The target is the nucleoid-associated protein D6775_11040, from the Terrabacteria group.

Target sequence: MAKKKRVRKSYRSPGSRAGGRGGLPGLGGGDMMAQVQQMQEQMAAVNEALADETLEVSAGGGVITVVVTGQQEIREIRIEPDVVDPEDVEMLQDLIVAAVNEALEQSRKLASERMEAITAGLGLPPGLL

Starting minibinder sequence: SNERTYRAFYAIFRALRHLIRRLERKIERGEGTPEVRARLAETKAELKKEEADFRRFEKLVRR

Co-folded model of the target and the binder:
Amino acid sequence: MAKKKRVRKSYRSPGSRAGGRGGLPGLGGGDMMAQVQQMQEQMAAVNEALADETLEVSAGGGVITVVVTGQQEIREIRIEPDVVDPEDVEMLQDLIVAAVNEALEQSRKLASERMEAITAGLGLPPGLL
Amino acid sequence: SNERTYRAFYAIFRALRHLIRRLERKIERGEGTPEVRARLAETKAELKKEEADFRRFEKLVRR
């Protein structure tokens, strides 16, 4: 592999425990595979919990409201009836596109924050997962 | 994209102004319940907020 070494390194913490993985000193030696499996199980559990977590995202102060899960599944779209104008369908289309895109963005941010909490709790550098 | 963001703001402006006109007509017809008047005030405040957000967006993309 001829890839260049990454120039951007997070500051290493050589004085911190090398195993900052949950602060369990007895896990040294060859149990890295157990820590990887444990991390994967935590990530799976967080992902399952995200399916049940919802966000309400509004455009225009509530003229469009989108309910989305932490897994980017749209559950509901509510539309203020008084903004529905049969002579201006393009306005409604643009509102819905804007609201859905914002909802998806916030859902991705929520999922990312939950996953970062796992890496922070394990003492892993940001971006390792 | 910037174009989609402009379209979104303009659609929000049109929708909020449309809603304001409808609520004002209700009041003019004598249907100005406390709920209608509260809704009108909230909608006007939201339009001001969206206009301020749009100006902030324009400054970020201005070249």
């Amino acid at each position: 592999m001829a890839k260049k070494k990454r120039v951007r390194k997070s500051y290493r913490s050589p004085g911190s425990r090398a195993g900052g993985r949950g602060g369990l000193p007895g896990l040294g030696g060859g149990d890295m595979m157990a820590q990887v499996q444990q991390m994967q199980e935590q990530m799976a559990a967080v992902n399952e919990a995200l399916a049940d977590e919802t966000l309400e995202v509004s455009a225009g102060g509530g003229v469009i409201t989108v309910v989305v899960t932490g897994q980017q599944e749209i559950r509901e779209i509510r539309i203020e009836p008084d903004v529905v104008d049969p002579e201006d369908v393009e306005m409604l289309q643009d509102l819905i596109v804007a609201a859905v895109n914002e909802a998806l963005e916030q859902s991705r941010k929520l999922a990312s924050e939950r996953m970062e909490a796992i890496t922070a709790g394990l003492g892993l550098p940001p971006g390792l997962l | 994209s910037n174009e989609r963001t402009y379209r979104a703001f303009y659609a929000i402006f049109r929708a909020l102004r449309h809603l304001i006109r409808r609520l004002e007509r209700k009041i003019e017809r004598g249907e100005g319940t406390p709920e209608v008047r509260a809704r009108l005030a909230e909608t006007k405040a939201e339009l001001k907020k969206e206009e301020a957000d749009f100006r902030r967006f324009e400054k970020l993309v201005r070249r």

All structures and binding outcomes here come from computation, not experiment.

What happens on changing the binder's arginine 14 to glutamate and arginine 22 to tyrosine? The pair is expected to hurt. These first-helix arginines form salt bridges with target Asp88 and Asp82, respectively. Both bridges vanish and the binder docks differently, with Glu14 finding no stable partner and Tyr22 lying against target Asp85 and Met91. Positive charge probably suits this acidic patch better.

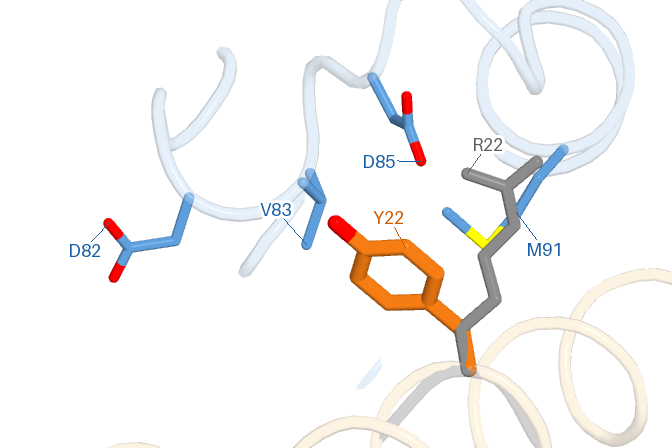
Arginine 22 to tyrosine near target Asp82, Asp85 and Met91, with the old binder laid onto the new pose (old side chain gray, new orange, target blue). Each close-up shows one of several predicted models, with close polar atoms joined by dashes; the discussion ignores those that don't recur across predictions.

How does the binder fare with arginine 39 to alanine and glutamate 46 to aspartate, both in its second helix? It is inferior by the score. Ala39 gives up a salt bridge to target Glu80. Glu46 rests on target Gly60 and Gly61 and hydrogen-bonds to the latter's backbone, whereas aspartate, one carbon shorter, only grazes Gly61.

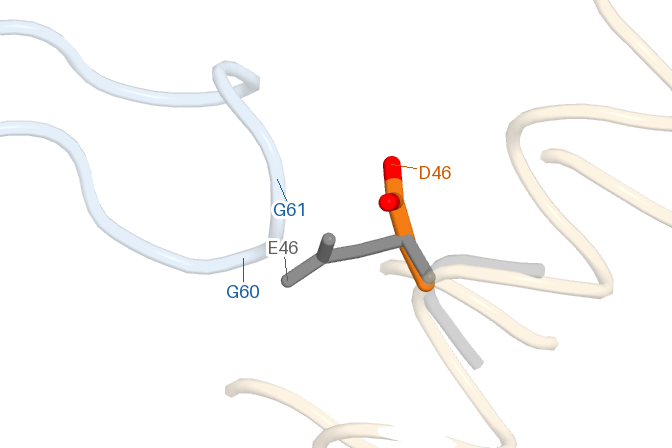
Glutamate 46 to aspartate beside target Gly60 and Gly61.

What about leucine 19 to aspartate with glutamate 50 to lysine? This is a large predicted loss, with no reliable docking. Binder Leu19 lies against target Asp82, while Glu50 only brushes target Gly60. Repulsion between neighboring aspartates is a plausible cause, although the two replacements are not tested separately.

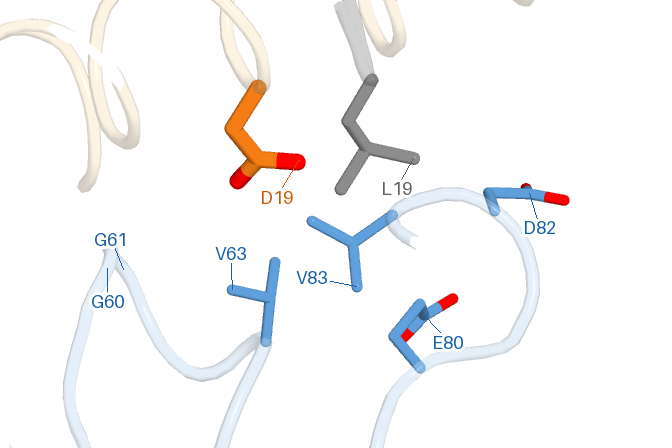
Leucine 19 to aspartate near target Glu80, Asp82 and Val83.

What follows from arginine 7 to methionine, alanine 11 to leucine, alanine 15 to tyrosine and glutamate 46 to asparagine? The set is predicted to be strongly deleterious, and the binder's placement becomes uncertain. In the running best, Arg7 forms salt bridges with target Glu90 and Asp94, and both alanines sit against target Leu95. Larger side chains may hold the first helix away just as its charge pairing is removed.

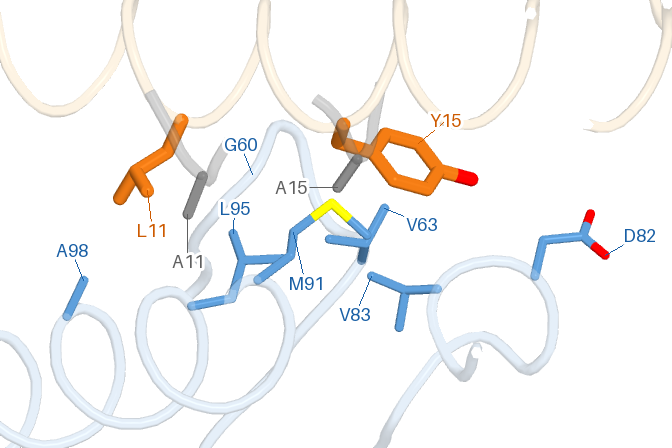
Alanine 15 to tyrosine and alanine 11 to leucine, with target Val83, Met91 and Leu95.

Does changing leucine 19 to asparagine and glutamate 28 to alanine help or hurt? It is expected to hurt badly, and no dependable complex emerges. Binder Glu28 has no lasting target contact, so suspicion falls on position 19. Asparagine is uncharged, suggesting that losing leucine's nonpolar packing matters even without repulsion.

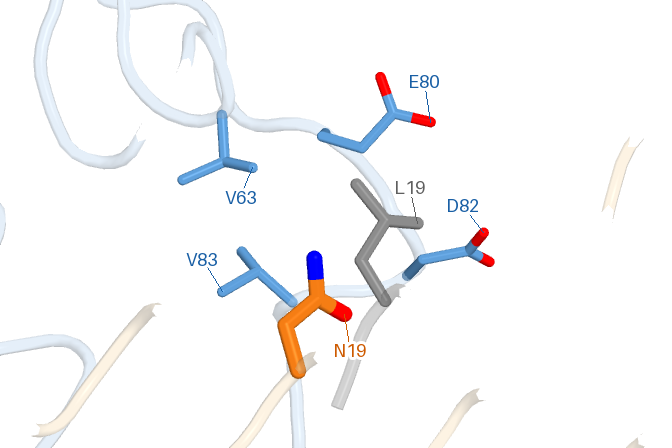
Leucine 19 to asparagine among target Val63, Glu80, Asp82 and Val83.

How does a trial of alanine 11 to glutamate, isoleucine 12 to glycine, arginine 39 to glutamine and glutamate 50 to aspartate compare? It is far inferior by the score and has no trustworthy pose. Glu11 would bring an acid beside target Asp94, Gly12 removes a side chain that covers target Leu95, and Gln39 cannot keep the salt bridge to target Glu80. Glycine may also loosen the helix.

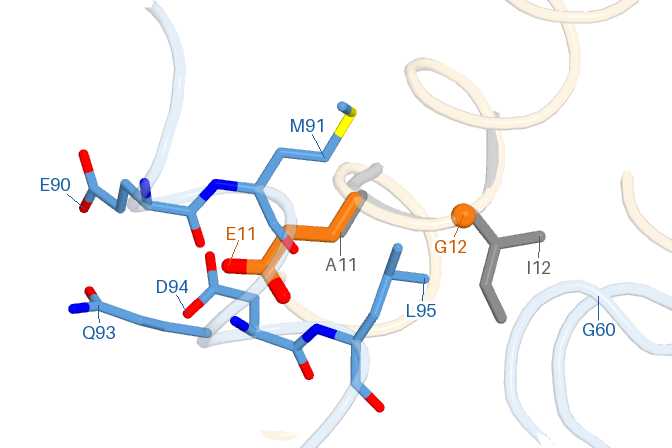
Alanine 11 to glutamate and isoleucine 12 to glycine, laid onto the earlier pose near target Asp94 and Leu95.

What do arginine 14 to aspartate and arginine 39 to asparagine do together? They give a predicted loss. Salt bridges to target Asp88 and Glu80 disappear, and the binder settles into another pose, where Asp14 holds nothing steadily and Asn39 skims target Gly61 and Val63. Weaker charge complementarity is a likely reason.

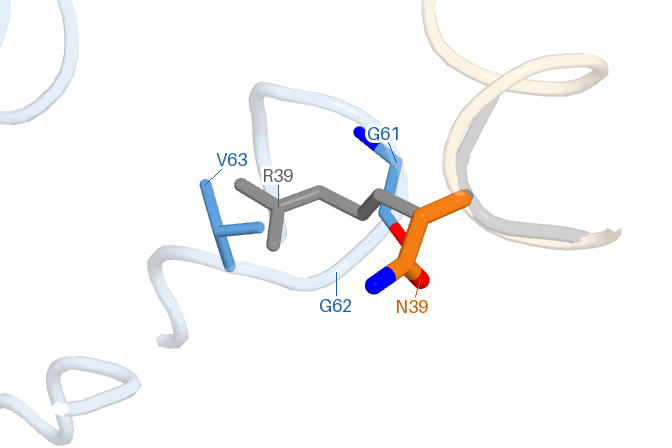
Arginine 39 to asparagine near target Gly61 and Val63, with the old binder superposed on the new pose.

What is the effect of arginine 22 to lysine with lysine 44 to glutamine? The pair is predicted to be beneficial, and both replacements enter the running best. Lys22 still leans on target Asp82, though without arginine's salt bridge, and binder position 44, in the second helix, has no steady contact before or after. The contacts do not explain the gain.

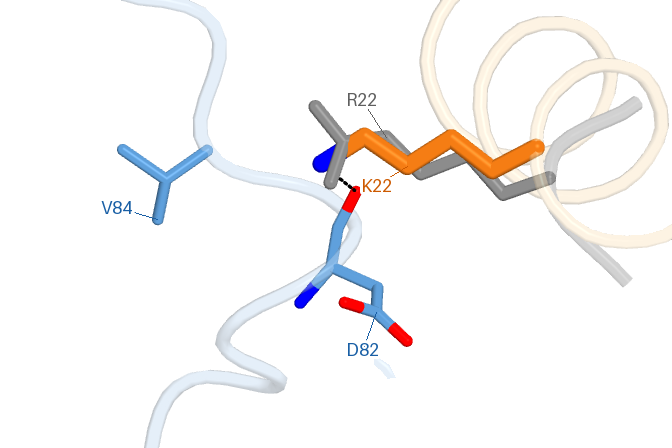
Arginine 22 to lysine beside target Asp82 and Val84.

How does this design respond to phenylalanine 9 to lysine, alanine 15 to methionine, leucine 19 to histidine and glutamate 46 to alanine? The predicted loss is large, and docking becomes unreliable. The replacements remove side chains that touch target Met1, Asp82 and the Gly60–Gly61 loop. Methionine may also be too long where binder Ala15 already brushes target Val83, Met91 and Leu95.

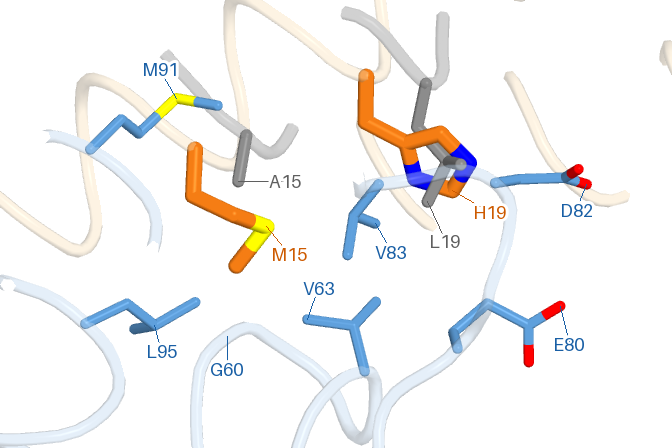
Alanine 15 to methionine and leucine 19 to histidine, with target Asp82, Val83 and Leu95.

What comes of histidine 18 to lysine and lysine 22 to histidine? The swap is a predicted gain and becomes the running best. In the first helix, His18 rests against target Val83 and Asp85, whereas Lys18 forms salt bridges with target Asp85 and Asp88 and touches Met91. His22 hydrogen-bonds to target Asp82, and binder Ala11 also reaches target Met91. The positive charge may be better placed between two acids, but the credit belongs to the pair.

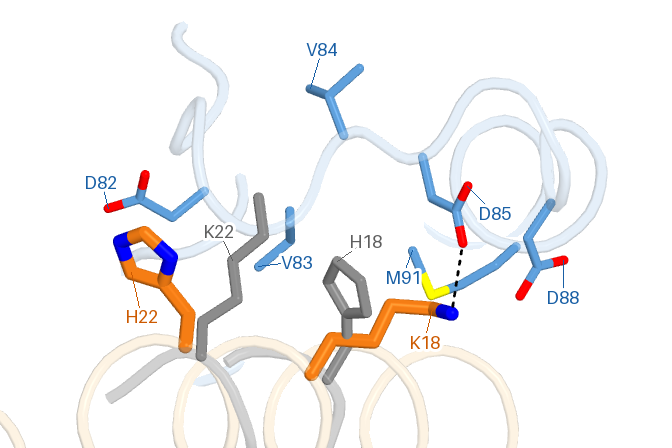
Histidine 18 to lysine and lysine 22 to histidine, with target Asp82, Asp85, Asp88 and Met91.

Where do alanine 8 to serine and glutamate 42 to phenylalanine leave the binder? They leave it far inferior by the score. Ser8 loses alanine's faint contact with target Ala98, and Phe42, at a previously unengaged second-helix position, just reaches target Gly61. The pose shifts, and binder Ala11, Lys18 and Glu46 lose their packing against target Met91, Asp85 and Gly60, respectively. These indirect losses may account for the result.

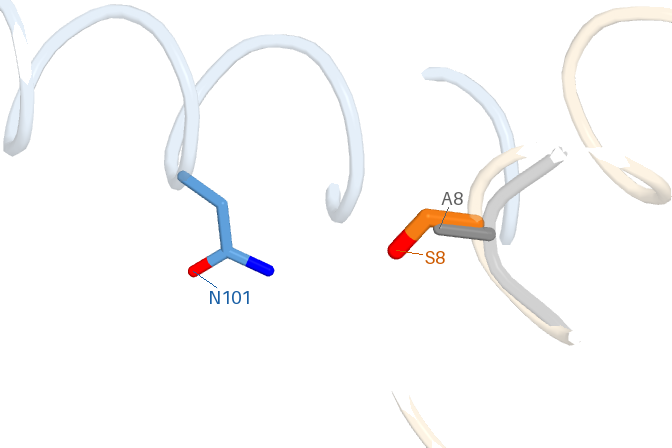
Alanine 8 to serine near target Asn101, with the old binder laid onto the new pose.

What if the replacements are arginine 7 to leucine, alanine 11 to lysine, lysine 18 to valine and leucine 19 to tyrosine? They are expected to hurt greatly, leaving no credible pose. The side chains that form salt bridges with target Asp94, Asp85 and Asp88 from positions 7 and 18 are gone. Added bulk at binder positions 11 and 19 may also crowd the interface.

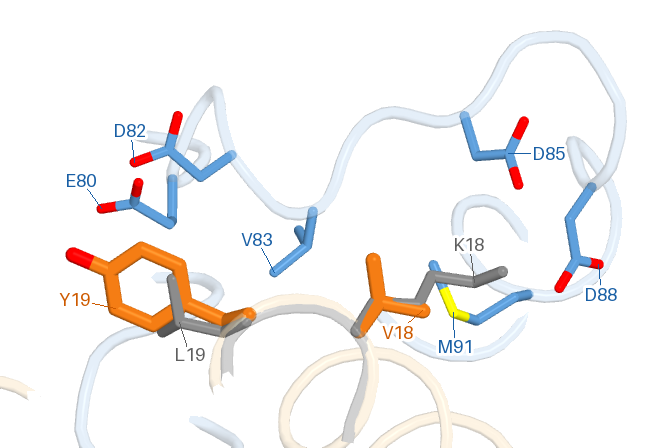
Lysine 18 to valine and leucine 19 to tyrosine, laid onto the earlier pose near target Asp82, Asp85 and Asp88.

How do histidine 22 to arginine, glutamate 24 to arginine, lysine 26 to alanine and threonine 43 to alanine perform? They are predicted to be deleterious. Of the four, only Arg22 engages the target, making a salt bridge to Asp82 and a hydrogen bond to its backbone. However, binder Lys18 lets go of target Asp88, and Ala15 of target Met91, which may outweigh the new bridge.

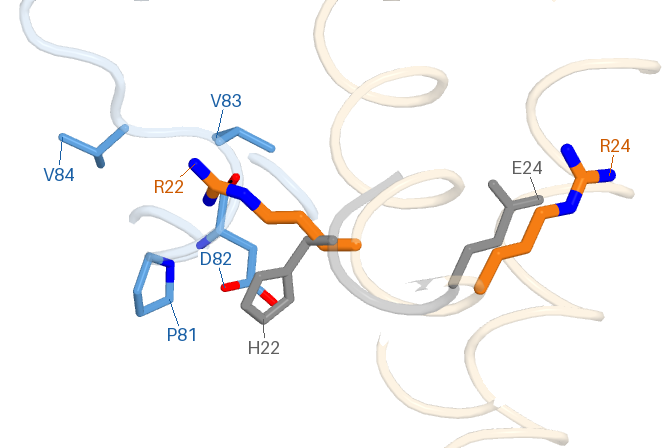
Histidine 22 to arginine and glutamate 24 to arginine, with target Pro81 through Val84.

What results from arginine 7 to isoleucine, alanine 11 to serine, isoleucine 12 to threonine and glutamate 46 to glutamine? The result is a large predicted loss, in a different pose. Binder positions 7, 11 and 12 surrender their hold on target Asp94 and Leu95. Gln46 hydrogen-bonds to the backbone of target Gly60 and Gly61, apparently too little to compensate.

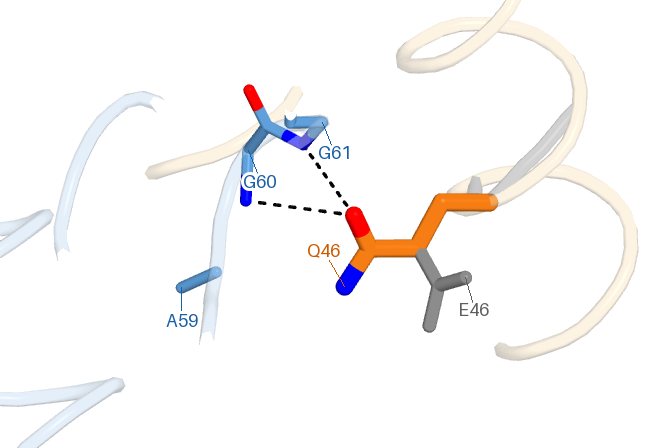
Glutamate 46 to glutamine near target Gly60 and Gly61, with the old binder superposed on the new pose.

What about alanine 8 to serine, lysine 18 to isoleucine, histidine 22 to lysine and glutamate 42 to phenylalanine? This trial is superior by the score, and all four are carried forward. Ile18 gives up two salt bridges but keeps contact with target Met91, a good nonpolar match. Lys22 grips target Asp82 through a salt bridge and a backbone hydrogen bond, Phe42 lies on target Gly61, and Ser8 grazes target Asp94 and Ala98.

Elsewhere, binder Arg4 gains target Asp94 and Val97, and Leu16 gains target Gly60, while Ala11 and Ala15 leave target Met91 and Glu46 leaves target Gly60. Ser8 and Phe42 give a large predicted loss as a pair, so their effect seems to depend on positions 18 and 22.

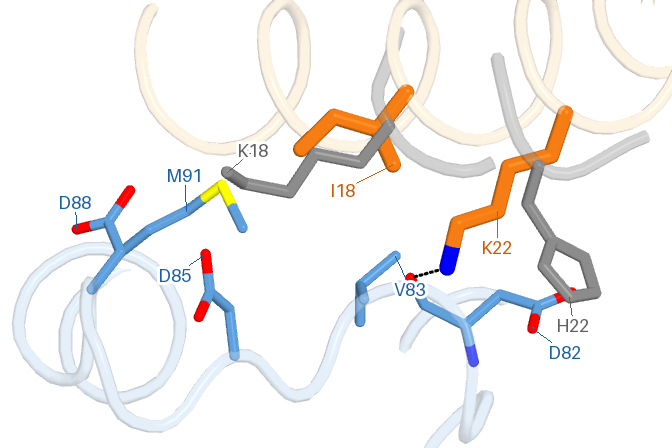
Lysine 18 to isoleucine and histidine 22 to lysine, with target Asp82, Asp88 and Met91.

What happens with alanine 11 to isoleucine and alanine 15 to leucine? The pair is predicted to be strongly deleterious. Both binder positions lose target Leu95 as the complex rearranges, Ile11 moving to target Met91 and Leu15 lying against target Gly60, Val63 and Met91. Since both remain nonpolar, size is the likely problem.

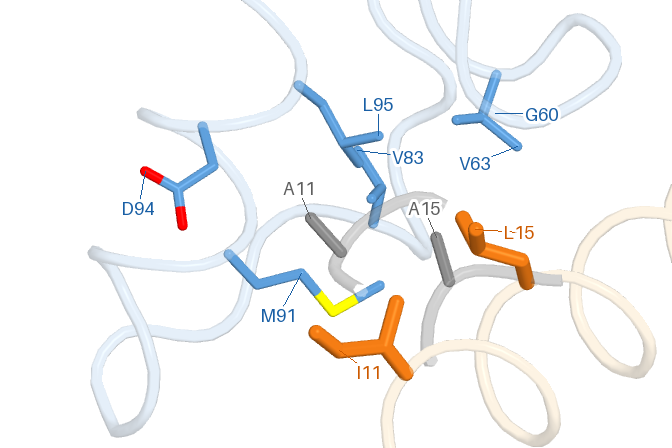
Alanine 15 to leucine and alanine 11 to isoleucine, with target Val63, Met91 and Leu95.

How does the binder take arginine 7 to histidine, serine 8 to isoleucine, alanine 15 to aspartate and leucine 19 to asparagine? These are expected to hurt severely, and no clear docking remains. Binder Ala15 nestles among target Val63, Val83 and Leu95, where burying a charge is probably costly. Losing Arg7's salt bridges and Leu19's packing against target Glu80, Asp82 and Val83 may add to that cost.

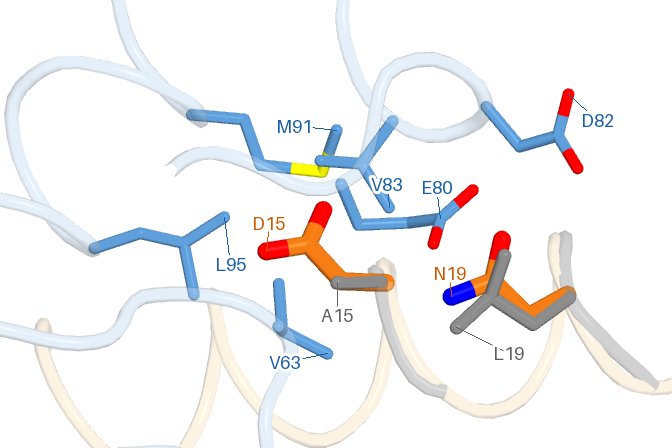
Alanine 15 to aspartate and leucine 19 to asparagine, laid onto the earlier pose near target Val63, Val83 and Leu95.

What do arginine 14 to asparagine and leucine 19 to methionine bring? They bring a large predicted loss. Asn14 still touches target Met91 but lacks the bridge to Asp88, while Met19 meets target Val63 and Glu80 and leaves Asp82 and Val83. Binder Arg4 also loses its bridge to target Asp94, and Ile12 its contact with target Leu95, suggesting a disturbance along the helix.

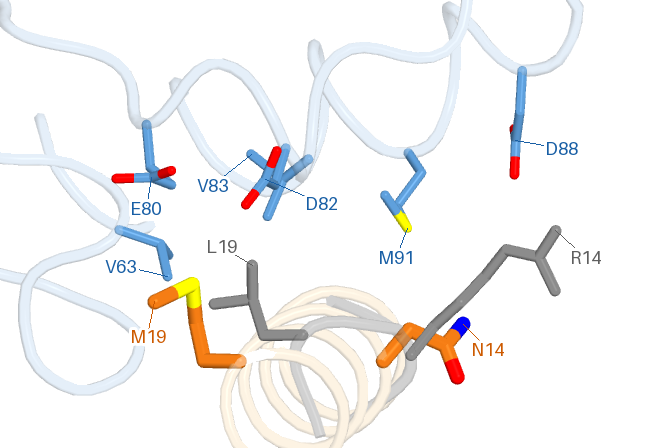
Leucine 19 to methionine and arginine 14 to asparagine, with target Val63, Glu80, Asp88 and Met91.

How do arginine 4 to alanine and arginine 14 to glycine compare with the running best? They are far inferior by the score. Ala4 no longer reaches target Asp94 or Val97, and Gly14 loses target Asp88 and scarcely meets Met91. Each arginine supplies both charge and packing, which such small residues probably cannot replace.

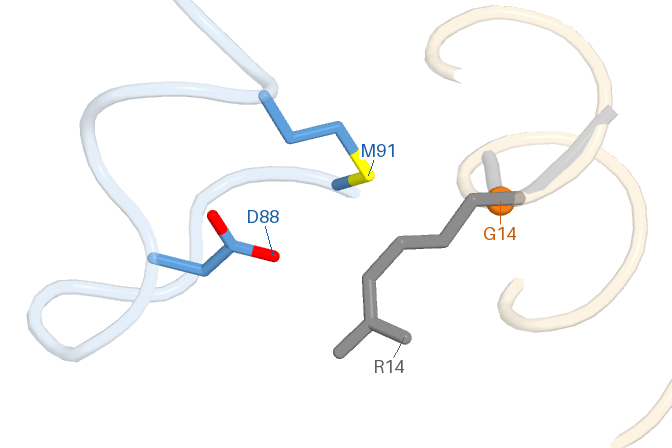
Arginine 14 to glycine beside target Asp88 and Met91.

The overall best design carries alanine 8 to serine, histidine 18 to isoleucine, arginine 22 to lysine, glutamate 42 to phenylalanine and lysine 44 to glutamine. It is far superior to the start by the score, and its interface is predicted with confidence.

Final sequence: SNERTYRSFYAIFRALRILIRKLERKIERGEGTPEVRARLAFTQAELKKEEADFRRFEKLVRR

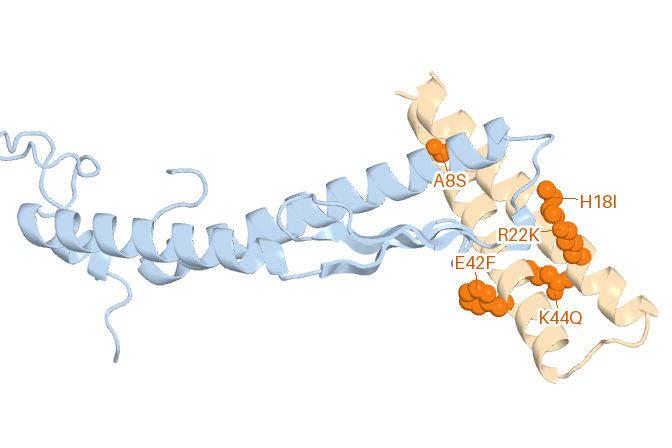
The final complex, with the target pale blue, the binder pale orange and side chains that differ from the start as orange spheres.

The predictions favor a binder with a close-fitting nonpolar center bordered by positive charges. At the center, they favor small alanines at 11 and 15, Ile12 against target Leu95, and Leu19 against target Asp82 and Val83. Around it, long basic side chains meet the target's acids: binder Arg4 and Arg7 with Asp94, Arg7 also with Glu90, Arg14 with Asp88, Lys22 with Asp82 and Arg39 with Glu80. Binder Leu16 and Glu46 cover the target's glycine loop, while Ile18 on target Met91 and Phe42 on target Gly61 are supported only as part of their combination. The predictions disfavor designs that enlarge or charge the central alanines, make positions 12 or 19 polar, or strip away the arginines at 4, 7, 14 and 39.